# Shaping a minibinder against an ECF sigma factor

The target, a Flavobacteriaceae RNA polymerase sigma-70 factor of the ECF subfamily (possibly one domain of it): MNLCNHKTFETVYKKYSDGLYNYLYYTFGNQIEAEDVTQNVFLKLWERCKTVSLENIKSYLYTLGRNECLNIKKHEKVKIVFQKQKISDVNIESPEFNLEKNEFEQKLELVISNLKDGERQVFLMNRIDKKKYREIAEELNLSVKTIEKRMHNALVYLRTNVKEFNR

The starting binder, 81 residues long: MSSEEEEEEEDEELEKALEKYLKQALEKLERFMKMLSDPGFAKSDAFLKFLKQAVQNMKLIMEAARALREVRRRRRRRRRR

Predicted starting complex, target first:
């Protein structure tokens, strides 16, 4: 198969784009950045279509996405400027708007984005993907005890920072 | 350090960051436009999603350019005092 063929490229995009987005969001905690980086990864794939093989394509895409997310943190100062000036109609975080999400979901997403990366990853794998601690431990190559500790720390952070979690 | 000296250091760093961001963002936009112009890609289900990204990139570039001009103007005023 040749990735420069549009059918082949589209097949890879459909197969991996949602998974890549989830991986980036779970790891880095920012939905808007995860969406942007997912598209950037497939732009790079399109440009490199002659040199990238289909073997291990998932790992290749995930590595590109992770590296791109790490590079985005270099632009934090520019993002603060856009937010502070408020003289622009342009939403630098997302053009898709947050109109579909209620206030609690928006607050929860912000607090989740502030979790440590490993804690956020474990929390979302368990709560959204419904994976058991043993499954998470196998996928991350960590002990179940480590998974339990990360989950505990995530829940403590959420209880401290989201009053709806204190019942 | 005085409040004005802190502002100048922040503006100097900000100007450099905006210049780097603009250079990279313009290069990225050109790459997106090349992809969107490919007839094979234009037929794909992903086309609209990539087009929306390109439009967002254009808007961010315009805002960054405006911010860069404002920072440069602020810095010029400080140097003339």
């Amino acid at each position: 198969m040749n990735l420069c063929n549009h059918k082949t490229f589209e097949t890879v995009y459909k197969k991996y784009s949602d998974g890549l987005y989830n991986y980036l969001y779970y790891t880095f905690g920012n939905q808007i950045e995860a969406e942007d980086v997912t598209q950037n990864v497939f732009l790079k794939l399109w440009e490199r279509c002659k040199t990238v093989s289909l073997e291990n394509i998932k790992s290749y895409l995930y590595t590109l996405g992770r590296n791109e997310c790490l590079n985005i943190k270099k632009h934090e100062k520019v993002k603060i400027v856009f937010q502070k000036q408020k003289i622009s109609d342009v939403n630098i975080e997302s053009p898709e708007f947050n109109l579909e999400k209620n206030e609690f979901e928006q607050k929860l997403e912000l607090v989740i984005s502030n979790l440590k990366d490993g804690e956020r990853q474990v929390f979302l794998m368990n709560r959204i993907d419904k994976k058991k601690y043993r499954e998470i431990a196998e996928e991350l190559n960590l002990s179940v005890k480590t998974i339990e500790k990360r989950m505990h720390n995530a829940l403590v952070y959420l209880r401290t920072n989201v009053k709806e979690f204190n019942r | 350090m005085s409040s004005e000296e802190e502002e100048e250091e922040e503006d100097e760093e900000l100007e450099k960051a905006l210049e780097k961001y603009l250079k990279q963002a313009l290069e990225k936009l050109e790459r997106f436009m090349k992809m969107l112009s490919d007839p094979g890609f234009a037929k794909s289900d992903a086309f609209l999603k990539f087009l929306k990204q390109a439009v967002q990139n254009m808007k961010l570039i315009m805002e960054a350019a405006r911010a860069l001009r404002e920072v440069r103007r602020r810095r010029r005023r400080r140097r003339r005092r």

The site included a largely hydrophobic patch formed by target Phe9, Tyr13, Phe42, Leu43 and Trp46, which the binder covered with Phe32, Met35, Phe41 and Phe50. Around it lay the polar target residues Glu10, Lys14, Asp36, Asn40 and Glu47. A second patch, target Val78, Val81 and Phe82, met the binder's first and third helices. Below, target residues are always marked as such, and all others belong to the binder.

Every structure and outcome here was computed, with predicted scores standing in for measured affinities.

## The first helix and its neighbours

The first candidate carried A17P, M35L and E63N, and was predicted to be deleterious. Met35 had rested against target Phe9, Leu43 and Trp46, while Ala17 and Glu63 only grazed the second patch. The new complex could not be modelled reliably, so disruption of the helix by proline and a poorer fit for leucine remained conjectures.

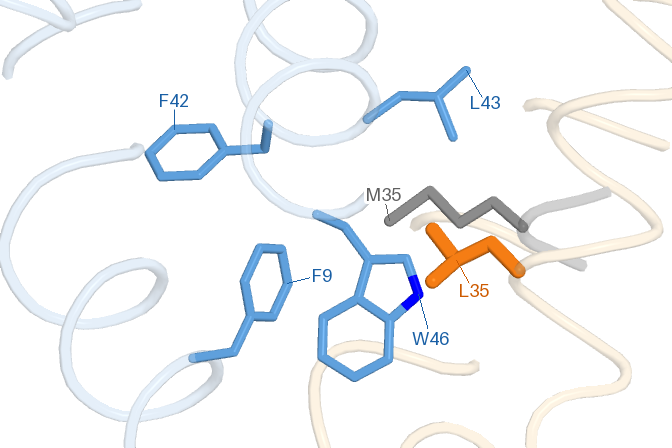
M35L is shown with the old side chain in gray, the new one in orange, and target Phe9, Phe42, Leu43 and Trp46 in blue. Only one of the repeated predictions is pictured each time, with dashes for its possible hydrogen bonds; only those that persist from model to model count as bonds in the text.

Y21T, R31T and D45E together were far inferior by the score. Tyr21 had covered target Val78 and Phe82, Arg31 had formed a salt bridge with target Glu47, and Asp45 another with target Lys14. No dependable placement emerged, though threonine was plausibly too short to replace either tyrosine or arginine.

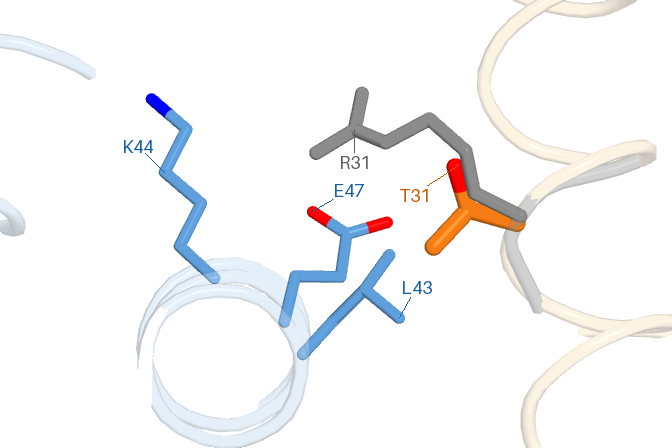
R31T is overlaid on the earlier pose, beside target Leu43, Lys44 and Glu47.

The combination of E13A, A17L and K28R was predicted to be strongly deleterious. Glu13 had paired with target Lys77, and Lys28 had engaged target Asp36 and Asn40. Alanine could not form a salt bridge and arginine could, but the docking was too uncertain to show what survived.

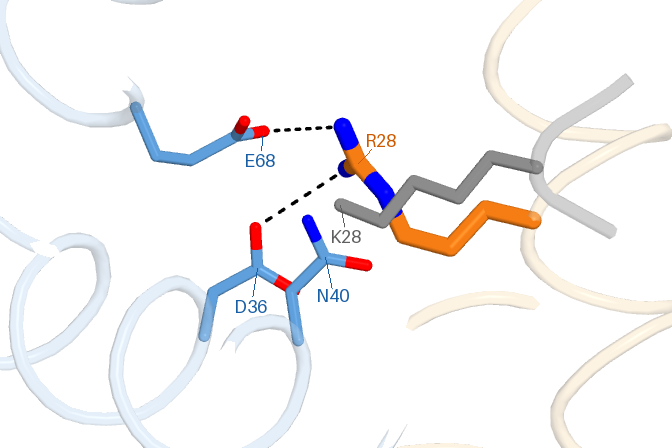
K28R appears with target Asp36, Asn40 and Glu68.

## The two ends of the interface

G40E with E70R was predicted to be strongly beneficial, and this candidate became the running best. In the second helix, Gly40 had only brushed target His6. Glu40 lay against target Asn5, His6 and Trp46 and hydrogen-bonded to the histidine, including its backbone. At the other end, Arg70 gained a hydrogen bond to target Gln85 and a salt bridge with target Asp89. The binder shifted, bringing Lys43 against target His6. A longer interface probably explained the gain, though neither edit was tested alone.

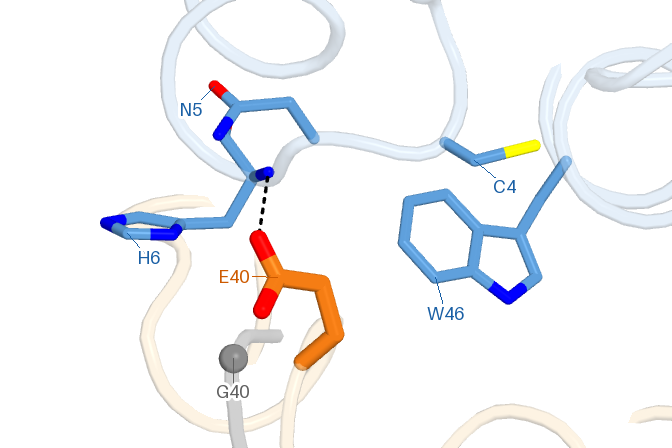
G40E is drawn among target Cys4, Asn5, His6 and Trp46.

Next came L14M, D38N and K43R, a set that was inferior by the score. Met14 kept target Val81 and added target Gln85, while Arg43 stayed against target His6. Asn38 remained beside target Trp46 but lacked the hydrogen bond made by Asp38, suggesting that a carboxylate was the better partner for the indole NH.

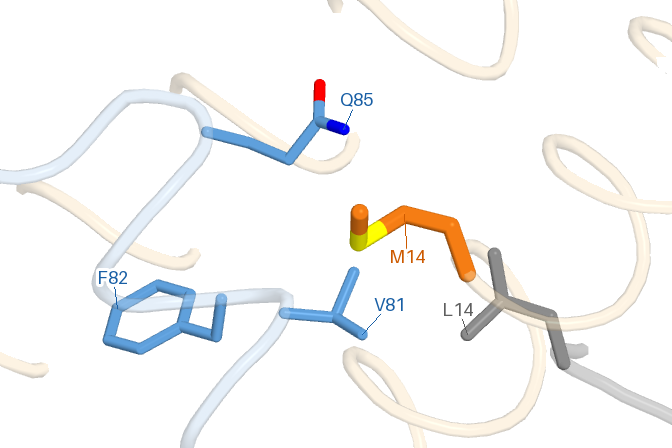
L14M is shown near target Val81, Phe82 and Gln85.

## Around target Val81 and Phe82

The candidate with L14S, L18A and D38S was far inferior by the score. The leucines had lain against target Val81 and Val78. Ser14 now only skimmed the surface, Ala18 had no stable contact, and Ser38 scarcely reached target Trp46. As the binder moved, Tyr21 and Gln24 also left target His75. Smaller side chains probably buried too little nonpolar surface.

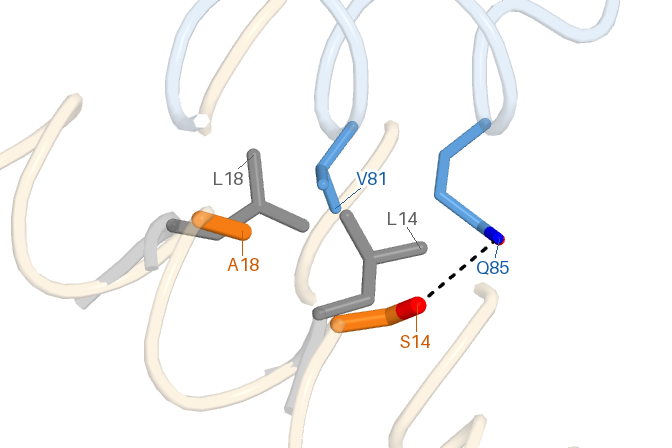
L14S and L18A appear by target Val81 and Gln85, with the old binder overlaid on the new pose.

L26M and A64I were predicted to be neutral, leaving the running best unchanged. Position 26 stayed off the target, and Ile64 met target Phe82 as alanine had. A shift brought Leu18 onto that ring too, perhaps offsetting lost contacts with target His75 and Lys77.

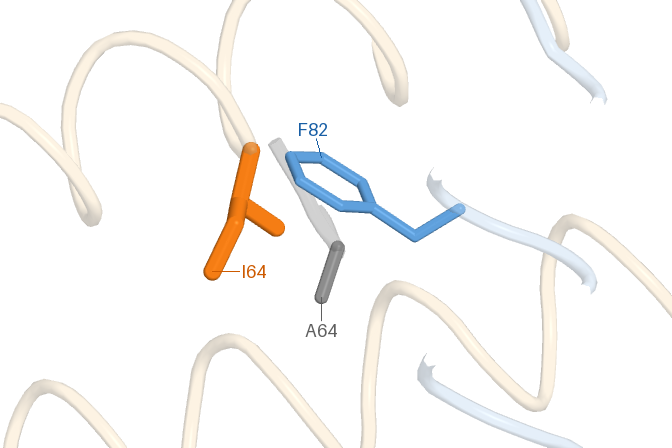
A64I is drawn beside target Phe82.

## The aromatic patch and its rim

For L14M, Q24E and F50W, the prediction was strongly deleterious. Leu14 had touched target Val81, Gln24 had hydrogen-bonded to target His75, and Phe50 had nestled among target Tyr13, Gln39 and Phe42. Tryptophan may have been too bulky there, but no trustworthy complex was available to confirm it.

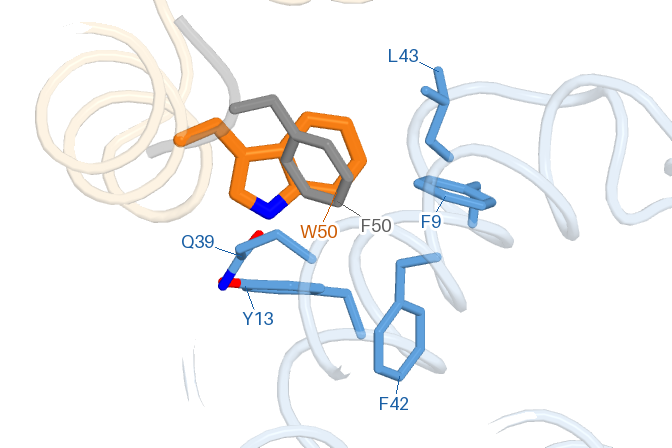
F50W is shown with target Phe9, Tyr13, Gln39, Phe42 and Leu43.

D45F, A46V and R70H scored level with the running best and were not kept. Phe45 traded a salt bridge with target Lys14 for packing and removed a negative charge near target Glu10. Val46 added contact with target Phe9, whereas His70 lost the arginine's links to target Gln85 and Asp89. Gains and losses may have cancelled.

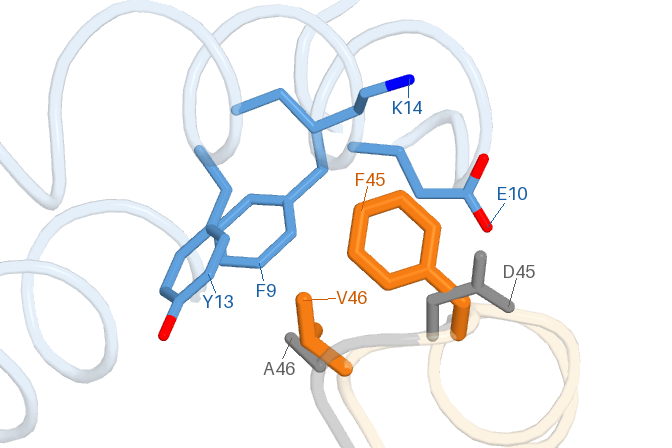
D45F and A46V appear with target Phe9, Glu10, Tyr13 and Lys14.

A candidate combining F32Y, D45G and M62E was superior by the score, and all three edits were carried forward. Tyr32 preserved the ring's contacts with target Gln39 and Leu43 and added hydrogen bonding to target Asn40, including its backbone. In the loop, Gly45 gave up the salt bridge with target Lys14 but shed the like-charge approach to target Glu10, with which it formed a backbone hydrogen bond. Position 62 had no steady partner before or after. The added hydroxyl and the reduced repulsion were both plausible causes.

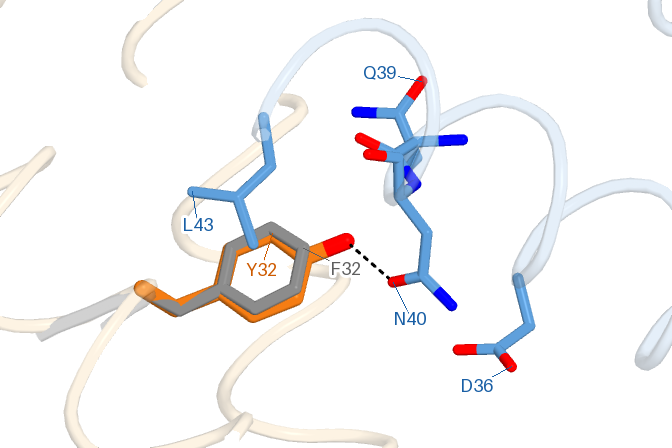
F32Y is shown near target Asp36, Gln39, Asn40 and Leu43, with the old binder overlaid on the new pose.

P39R, F41I and F50E were predicted to be highly deleterious. Pro39 had made no lasting contact, but Phe41 had lain against target Phe9 and Trp46, and Phe50 against target Phe9, Tyr13, Gln39 and Phe42. The candidate could not be placed with confidence. Burying a carboxylate among those rings would probably have been costly.

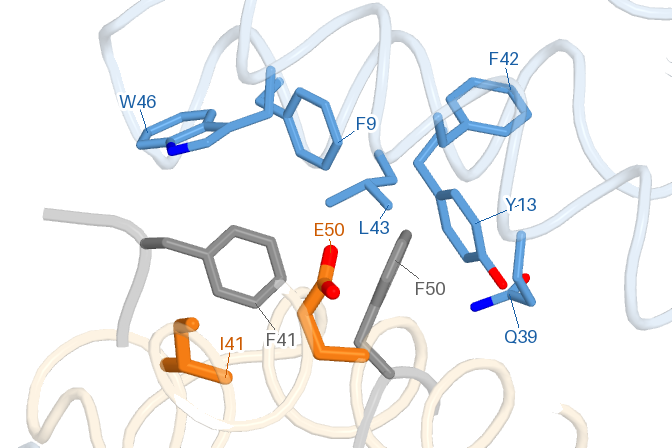
F50E and F41I are overlaid on the earlier pose, by target Phe9, Tyr13, Phe42 and Trp46.

With R31A, F47Y and R74Q, the predicted effect was neutral, and the running best stood. Ala31 still touched target Leu43 but lost the salt bridge with target Glu47. Tyr47 left target Arg127, Gln74 lost a glancing contact with target Gln85, and Leu60 gained target Ile87. The salt bridge therefore seemed dispensable in this setting.

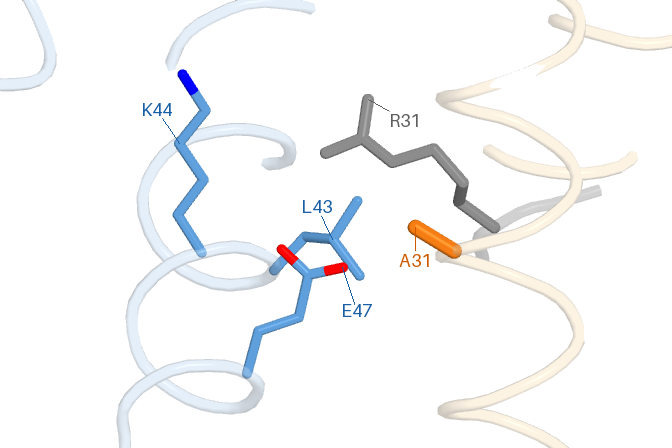
R31A is drawn with target Leu43, Lys44 and Glu47.

The edits Y32D, K43E and Q53R gave a far inferior score. Asp32 lost the tyrosine's hydrogen bonds and hardly reached target Leu43, while Glu43 stayed against target His6. Arg53 gained a salt bridge with target Asp36 and a hydrogen bond to target Asn40, but the shifted binder lost contacts with target His75 and Val78. New polar links apparently could not make up for the lost packing.

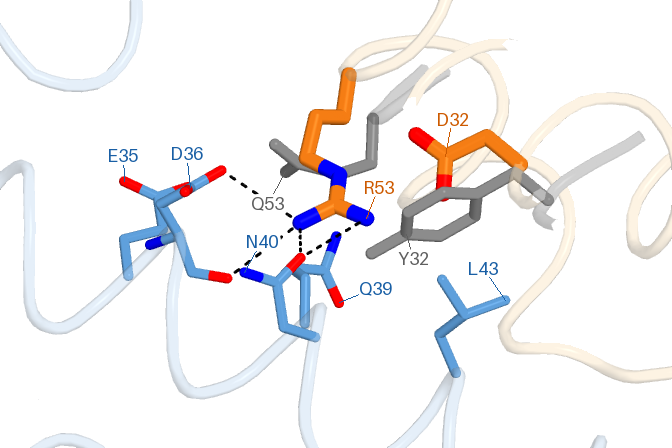
Q53R and Y32D appear beside target Asp36, Gln39, Asn40 and Leu43.

## The flanks of the interface

E30K, P39F and S44T were predicted to be deleterious. Positions 30 and 39 remained clear of the target, and Thr44 settled against target His6, which serine had only grazed. The binder shifted, losing contacts with target His75 and Arg127. The contacts at the edited positions did not explain the decline.

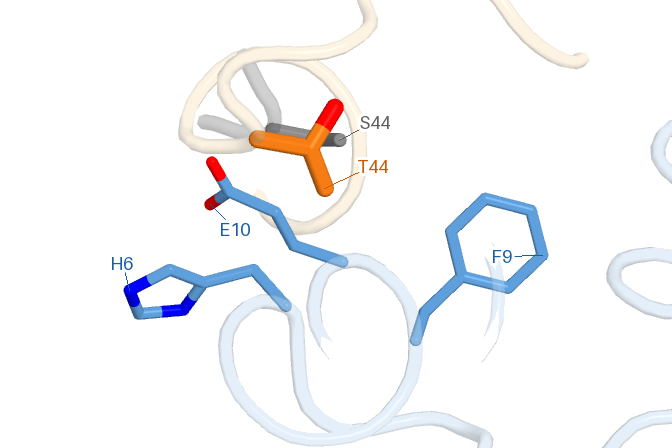
S44T is shown with target His6, Phe9 and Glu10.

The candidate bearing L26M, K28L and F47Y was predicted to be beneficial and became the running best. Leu28 stayed against target Asn40 without the lysine's salt bridge to target Asp36. Met26 made no stable contact, and Tyr47 left target Arg127 as the binder moved. These contacts offered no clear reason for the gain. L26M and F47Y had each appeared in neutral candidates, which hinted at K28L without isolating it.

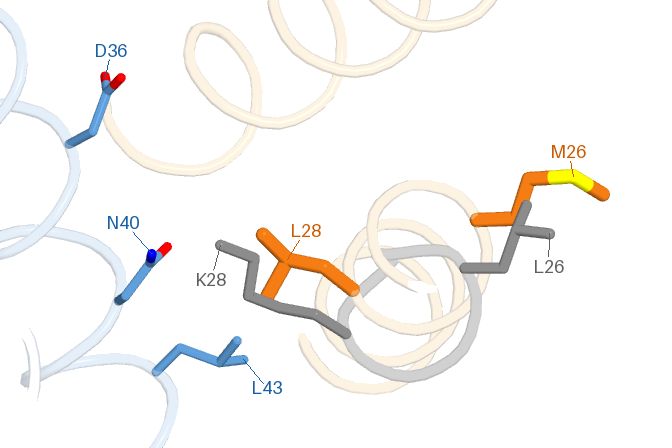
K28L and L26M are drawn with target Asp36, Asn40 and Leu43.

L28I, F41L and E63P were far inferior by the score. Leu28 had touched target Asn40, Phe41 had met target Phe9 and Trp46, and Glu63 had lain along target Asp89 and Val90. The new arrangement was uncertain. Proline and β-branched isoleucine may have strained their helices, and leucine may have filled the ring's space poorly.

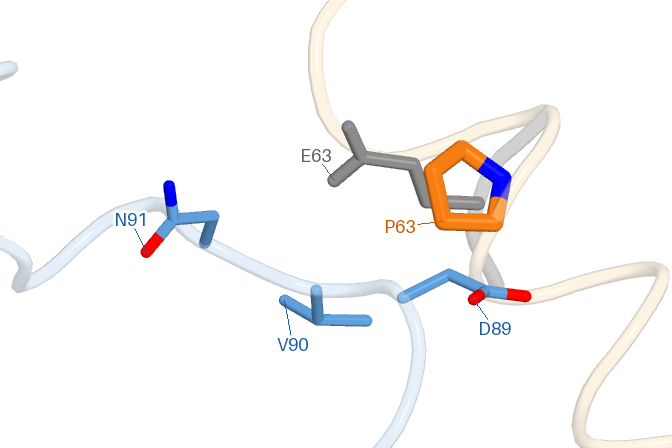
E63P is overlaid on the earlier pose, near target Asp89, Val90 and Asn91.

## The whole interface

The best design carried L26M, K28L, F32Y, G40E, D45G, F47Y, M62E and E70R. It was far superior to the start by the score, and its interface was predicted with confidence.

Its sequence: MSSEEEEEEEDEELEKALEKYLKQAMELLERYMKMLSDPEFAKSGAYLKFLKQAVQNMKLIEEAARALRRVRRRRRRRRRR

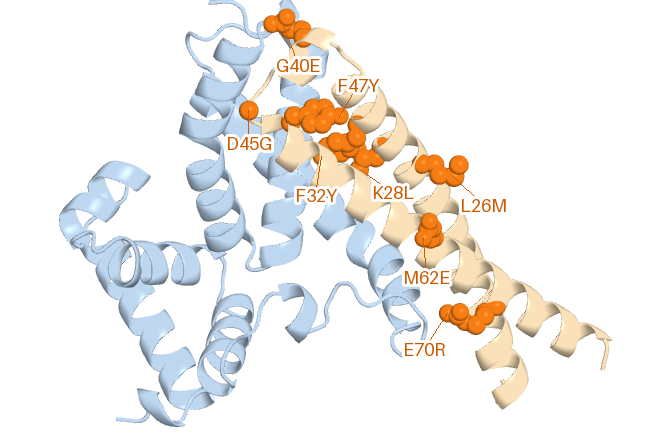
The final complex is shown with the target in pale blue, the binder in pale orange, and side chains that differ from the start as orange spheres.

The predictions favored aromatic rings at positions 32, 41 and 50, together with Met35, over the patch around target Phe9, Leu43 and Trp46. They also favored sizeable hydrophobic side chains, Leu14, Leu18 and Tyr21, against target Val81 and Phe82. The preferred polar partners were Tyr32 for target Asn40, Asp38 for target Trp46 and Glu40 for target His6, with uncharged residues at positions 28 and 45. Salt bridges appeared more negotiable, and even that of Arg70 was absent from the final model.

Because edits always came in groups, no single residue was proved essential. Still, the predictions favored avoiding proline within the long helices, shortened side chains at positions 14, 18 and 21, acids at 32 or 50, and the replacements tried for Asp38, Phe41 and Phe50.